How can a small protein grip a helical surface where greasy side chains lie beside polar and acidic ones? It has to cover the nonpolar atoms without leaving a polar group stranded from both water and a partner. That was the problem posed by a DUF982 domain-containing protein from an unclassified Mesorhizobium.

The target sequence: MSIMWWNGRVPVRGDRVGIIEMVGDVQKASQKLLGWNLGGPRWAQAVQACMEALEGRITPDEARDAFREAAAEQGMYLPNLAVSPQVTLQ

The starting minibinder, 92 residues long: SKKIKMAKKRLRKLKGMPKYLADVLLFIRLAIDESEDKKEKKVFKKVYKLLRELADYFRKNGVDYNNISDDYKFEFDKVIDEILKILDEAEN

Modelled complex:
Amino acid sequence: MSIMWWNGRVPVRGDRVGIIEMVGDVQKASQKLLGWNLGGPRWAQAVQACMEALEGRITPDEARDAFREAAAEQGMYLPNLAVSPQVTLQ
Amino acid sequence: SKKIKMAKKRLRKLKGMPKYLADVLLFIRLAIDESEDKKEKKVFKKVYKLLRELADYFRKNGVDYNNISDDYKFEFDKVIDEILKILDEAEN
């Protein structure tokens, strides 16, 4: 199955202190969500959105928006490092 | 296999918590994509199909995960036990 790229990047804290990950696709976002496992409402919405994107029922960009909200809920989102979707081309 | 062991561990922790069905589905879906072993991939596809059928069954019946009946909780646990058996057999 091909990588489901979305427009732009969602910058999040990585697995180690000082590591930053620029999340640009549904598959990487899914890996992050499963690793966070905190169970908040935005996390639950993002898990569902990523699953539906992988099944082809919603767009990768819709999953991106849900993932960003989950990252913010988890304290993992780094908004100062975000770039415009129009500037970040894959 | 490491992915099978991780899948079993996750399923055991989520057993009895039907509201996390989407989480388990997501994990198994990624395991299919990440597996390089053809036999392991077939096992995860079989598991995925069973979980999707359970999810579809719950959706068609309007299951409220915040107030799930004992009958639906029993069905969830039964499917998880069947999947654990499939994964046990795949390790041997």

The binder's second helix lay across the site, with support from its first and third. Every change below was made in the binder, and the residues it touched belonged to the target. All structures and outcomes were computed, with a predicted interface score standing in for any experiment.

## Design 1: positions 23 and 48

The first design changed D to N at position 23, in helix 2, and Y to R at position 48, in helix 3. D23 had rested against target W43, while Y48 had touched M51 and hydrogen-bonded to E55. It ranked worse than the start, which remained the reference, meaning the best design so far. N23 still met W43, and R48 formed a salt bridge with E55 but left M51. The charge pair may not have repaid the lost ring packing.

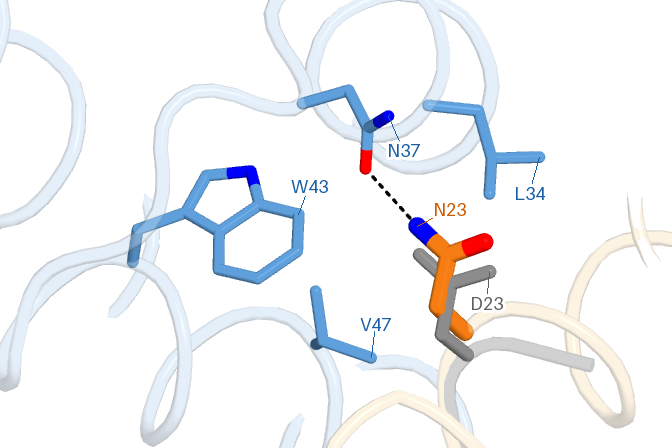
D to N at position 23 near target W43 and V47, with the old side chain gray, the new one orange and target residues blue. Dashes in these pictures mark polar contacts in a single prediction; the text follows the consensus of the predictions, so the two can differ.

## Design 2: positions 26 and 48

Next came L to M at position 26, again with Y to R at position 48. L26, in helix 2, had nestled among target S30, L34, V47, C50 and M51, and Y48 had spanned M51 and E55. Predicted affinity was far lower. The binder could not be placed reliably, so no new contacts could explain the drop.

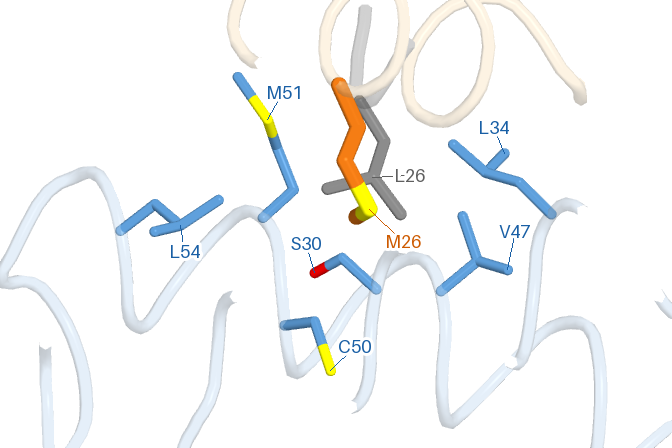
L to M at position 26, among target S30, L34, V47 and M51.

## Design 3: positions 23 and 48

This design tried D to F at position 23, beside target W43, and Y to D at position 48, beside M51 and E55. It was inferior by the score, and its binding geometry was uncertain. An acid near target E55 might have been repelled, though that was only a chemical guess.

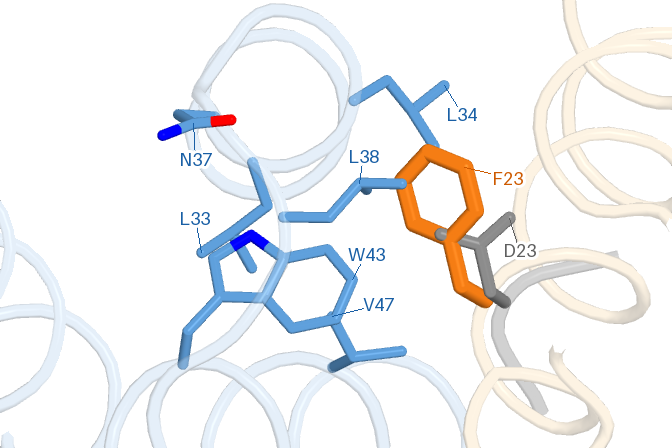
D to F at position 23, near target L34, L38 and W43.

## Design 4: positions 22, 25 and 48

Here the changes were A to L at position 22, L to A at position 25 and Y to M at position 48. In helix 2, A22 had grazed target V47 and Q48, and L25 had shared M51 with Y48. The design ranked worse. L22 reached S30, L33, L34 and M51, A25 kept M51, and M48 lay against E55. But the binder shifted, losing its hold on W43 and the hydrogen bond from its R10 to the target's L34 backbone. The larger residue at 22 may have pushed it out of register.

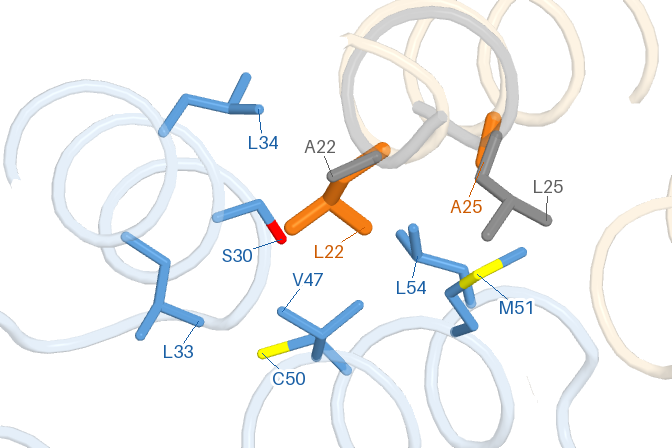
A to L at position 22 and L to A at position 25 near target L34 and M51, with the old binder laid onto the new pose.

## Design 5: positions 23 and 33

Two acids in helix 2 were replaced, D to A at position 23 and D to M at position 33. They had touched target W43 and M1, respectively. The pair was predicted to boost binding, and this design became the reference. A23 kept W43, while M33 extended across M1, Q27 and L54. Uncharged side chains probably suited these largely nonpolar neighbors, although neither change was tested alone.

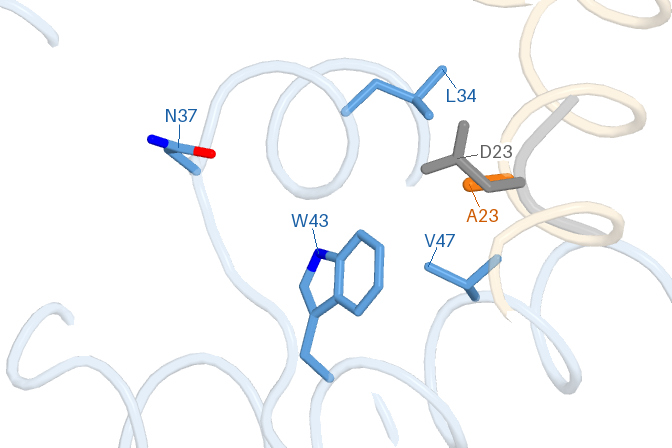
D to A at position 23, near target L34, W43 and V47.

## Design 6: positions 26 and 48

On that background came L to V at position 26, in the pocket lined by target V47 and C50, and Y to W at position 48, over M51 and E55. Predicted affinity was lower. V26 no longer reached V47 or C50, and W48 touched only E55, without the hydrogen bond. Valine seemed too short, and tryptophan lacked tyrosine's hydroxyl.

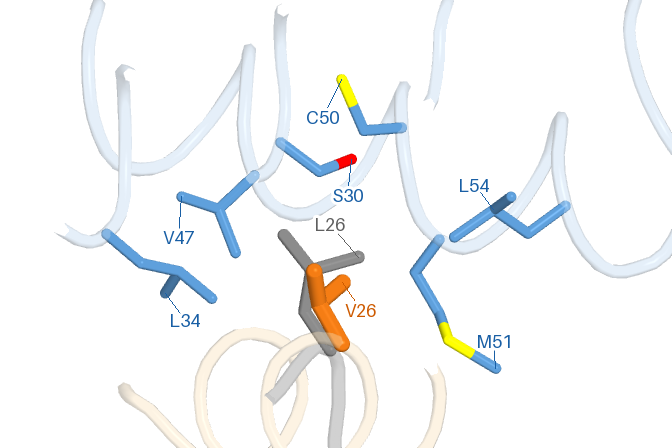
L to V at position 26, among target L34, V47, C50 and M51.

## Design 7: positions 13 and 29

This design combined K to S at position 13, in helix 1, with R to E at position 29, in helix 2. K13 had only brushed target N37. R29 had leaned on L54, hydrogen-bonded to its backbone and formed a salt bridge with E55. The result ranked worse. S13 had no lasting partner, and E29 kept L54 but brought a negative charge close to E55. Repulsion in place of attraction was the likely cost.

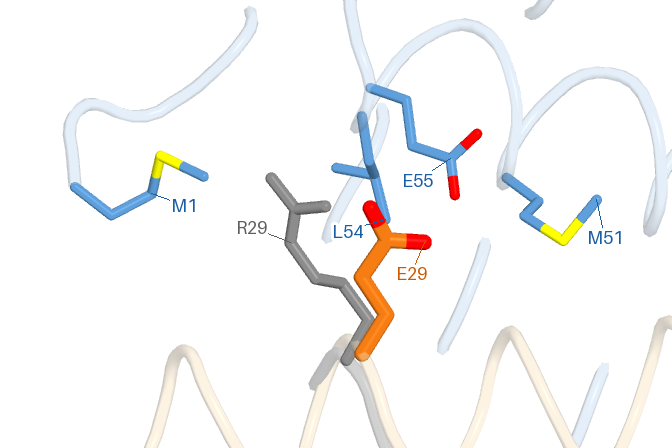
R to E at position 29, beside target L54 and E55.

## Design 8: positions 26 and 30

Two rings were introduced, L to F at position 26 and L to F at position 30. L26 had occupied the pocket, and L30, a helical turn along, had covered target Q27, S30 and Q31. The design was far inferior by the score. No trustworthy arrangement emerged, perhaps because one or both rings were too bulky.

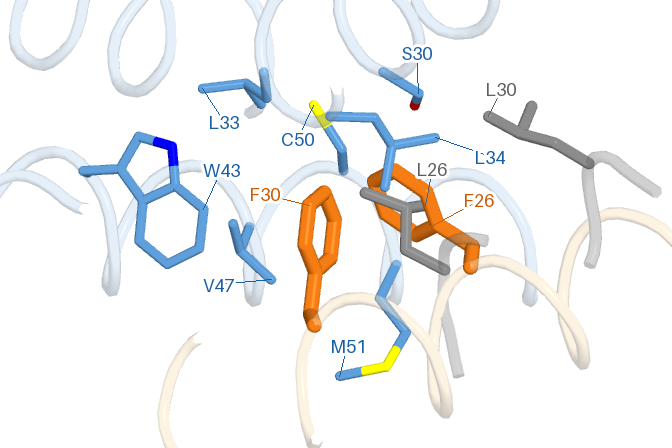
L to F at positions 26 and 30, near target S30, L34, V47 and M51.

## Design 9: positions 23 and 26

Then came A to M at position 23, next to target W43, and L to M at position 26, in the pocket. Together they were predicted to diminish binding. M23 added L34, but M26 missed C50, and binder M33 slipped off L54. Flexible, unbranched methionine may have filled the pocket less snugly than leucine.

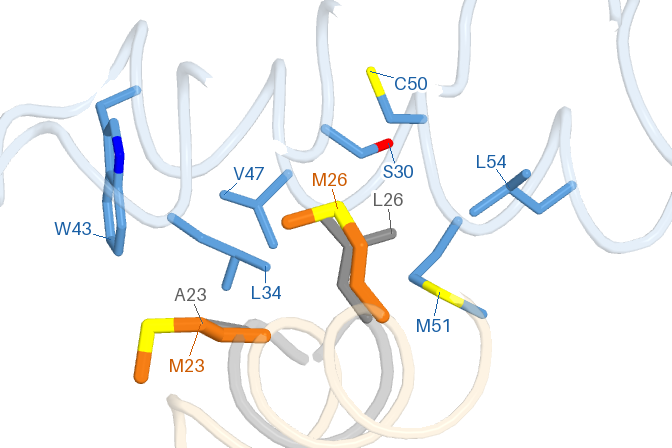
L to M at position 26 and A to M at position 23, near target L34, W43 and C50.

## Design 10: positions 23 and 26

L to M at position 26 was now paired with A to S at position 23, again altering the pocket residue and the neighbor of target W43. This ranked worse. S23 held W43, M26 again missed C50, and binder L30 lost Q31. Every design carrying M26 had fallen behind, which cast suspicion on it without isolating it.

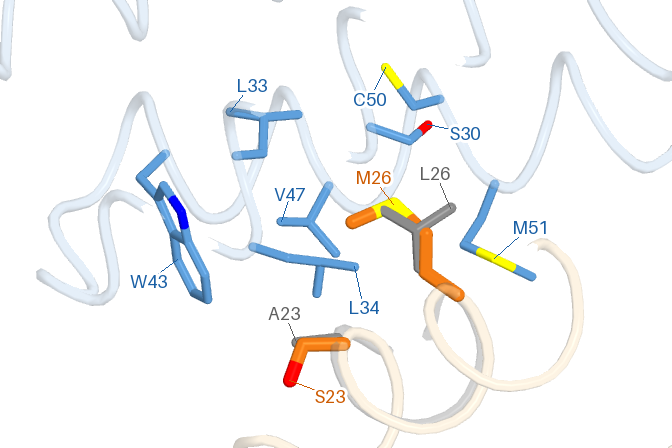
L to M at position 26 and A to S at position 23, near target W43, V47 and C50.

## Design 11: positions 30 and 48

Two side chains were cut back, L to G at position 30 and Y to V at position 48. L30 had covered target Q27, S30 and Q31, and Y48 had engaged M51 and E55. Predicted affinity was much lower, and the binder's placement was unresolved. Lost packing was a plausible cause, as was glycine's tendency to loosen a helix.

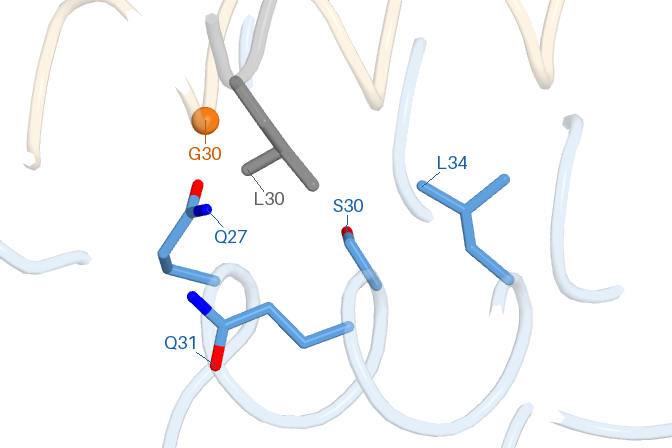
L to G at position 30, opposite target Q27, S30 and Q31.

## Design 12: positions 22 and 29

The next changes were A to T at position 22 and R to K at position 29. A22 had skimmed target V47, Q48 and M51, while R29 had held L54 and E55. The design was superior by the score and became the reference. T22 settled against V47 and Q48. K29 kept the L54 contact and the E55 salt bridge, though not the backbone hydrogen bond. Threonine may have filled a small gap without the displacement seen with leucine, but the credit belonged to the pair.

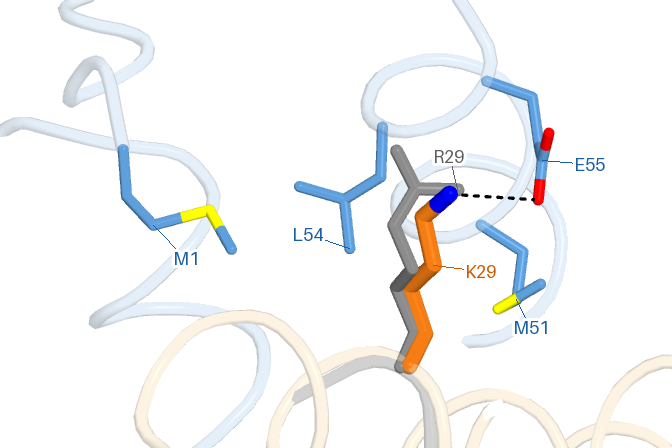
R to K at position 29, beside target M51, L54 and E55.

## Design 13: positions 27 and 52

This design changed F to Y at position 27, in helix 2, and R to Y at position 52, in helix 3. F27 had lain against target L34, and R52 by now scarcely reached E55. It ranked about the same, so neither change was kept. Y27 still met L34, and Y52 hydrogen-bonded to target R57. A bond at the rim may have offered little over bonding to water.

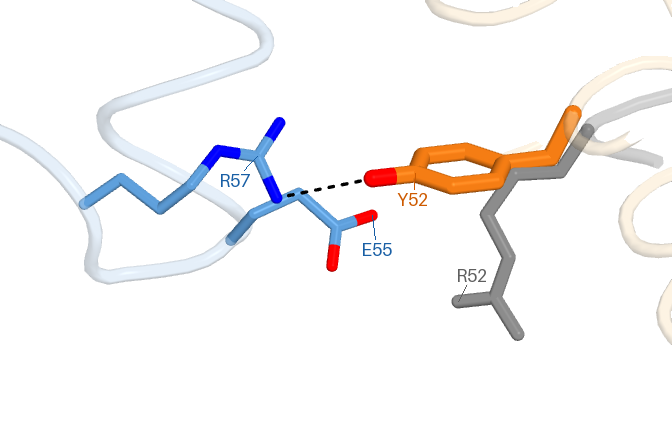
R to Y at position 52, near target E55 and R57.

## Design 14: positions 20, 46 and 52

Y to L at position 20, in helix 2, came with K to R at position 46 and R to K at position 52, both in helix 3. Y20 had touched target W43, K46 had no regular partner, and R52 had grazed E55. Predicted affinity was higher, and all three changes entered the reference. L20 kept W43, R46 and K52 made no stable contact, and binder K29 now also packed against E55. Leucine may have fitted the tryptophan better, but the contacts did not clearly explain the gain.

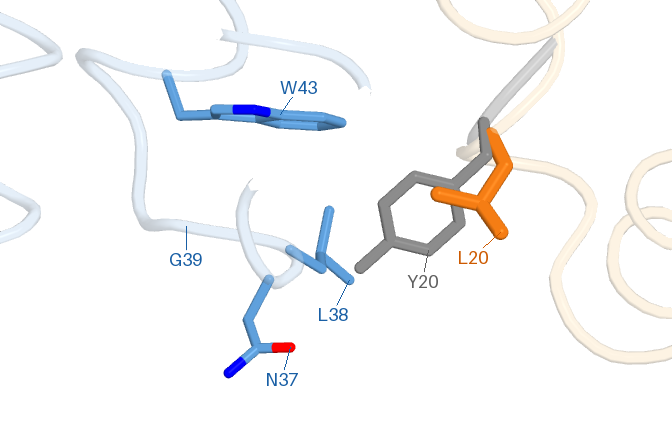
Y to L at position 20, near target L38 and W43.

## Design 15: positions 25 and 77

Next were L to Y at position 25 and D to N at position 77. L25 had lightly touched target M51, and D77, in helix 4, lay outside the interface. The design ranked far worse. Y25 pressed on M51 and N77 stayed unengaged, while binder R10 lost its hydrogen bond to the L34 backbone. The ring may have disturbed how the binder sat.

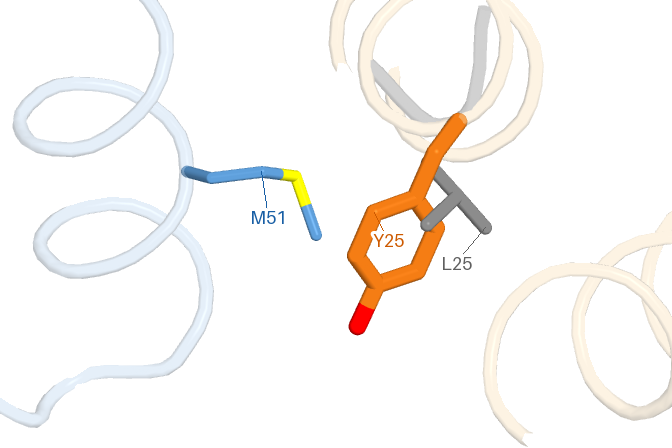
L to Y at position 25, beside target M51.

## Design 16: positions 13 and 65

Here the changes were K to A at position 13, in helix 1, and Y to L at position 65, in a loop. Neither old residue had consistently touched the target. They were predicted to diminish binding. The replacements also stayed clear, while binder L26 regained target C50 and K29 lost its packing against E55. These small shifts gave no clear explanation.

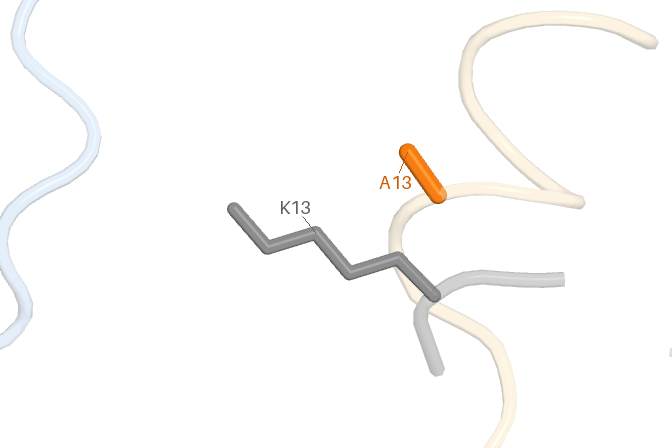
K to A at position 13, with no target residue close enough to draw.

## Design 17: positions 6 and 25

M to E at position 6, in helix 1, accompanied L to Y at position 25. M6 had no steady partner, and L25 had just reached target M51. The design was greatly inferior by the score. E6 stayed off the target, Y25 again pressed on M51, and binder K29 no longer packed against E55. Two large losses with different companion changes pointed to Y25, perhaps through crowding.

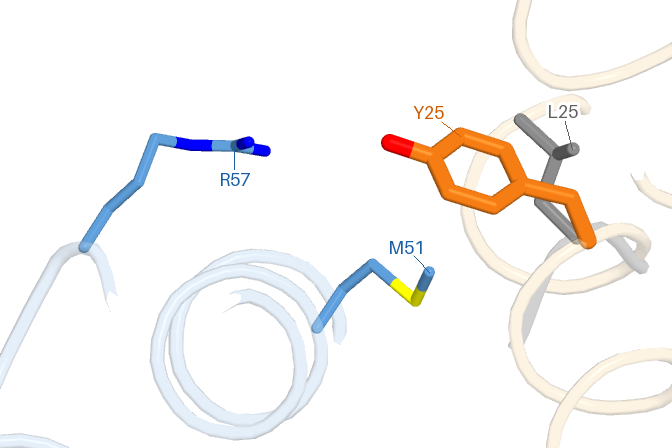
L to Y at position 25, near target M51 and R57.

## What the predictions favored

Design 14 was the best overall, and it ranked far better than the start, with a confidently predicted interface. It carried L20, T22, A23, K29, M33, R46 and K52 in place of the original residues.

Its sequence: SKKIKMAKKRLRKLKGMPKLLTAVLLFIKLAIMESEDKKEKKVFKRVYKLLKELADYFRKNGVDYNNISDDYKFEFDKVIDEILKILDEAEN

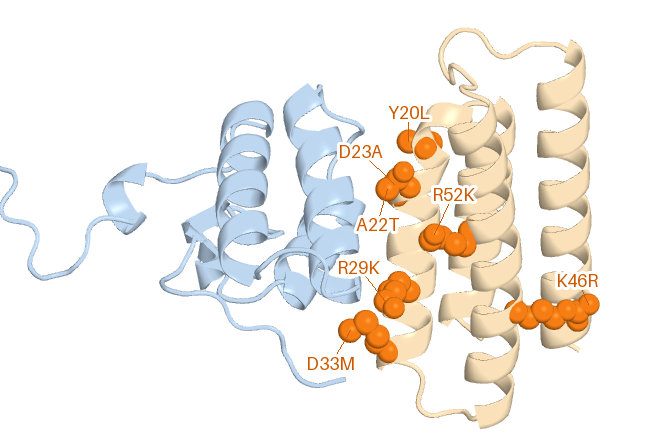
The final complex, with the target pale blue, the binder pale orange and side chains that differ from the start as orange spheres.

The predictions favored a largely nonpolar helix face centered on binder L26, set among target S30, L34, V47 and M51, with L30 alongside over S30 and Q31. Around that core, the preferred designs had leucine at 20 and alanine at 23 against target W43, a modest threonine at 22 against V47 and Q48, and a long methionine at 33 reaching M1, Q27 and L54. An aromatic ring at 27 covered target L34.

At the edges, they favored a positive charge at 29 and tyrosine at 48, both facing target E55. The best design also kept hydrogen bonds from binder R10 to the target's L34 backbone and from binder E34 to target Q31, though neither position was varied.

Because changes always came in groups, the warnings were inferences too. The predictions argued against replacing L26 with something shorter, unbranched or aromatic, against glycine or phenylalanine at 30, against leucine at 22 or tyrosine at 25, against giving up Y48, and against placing an acid beside target E55.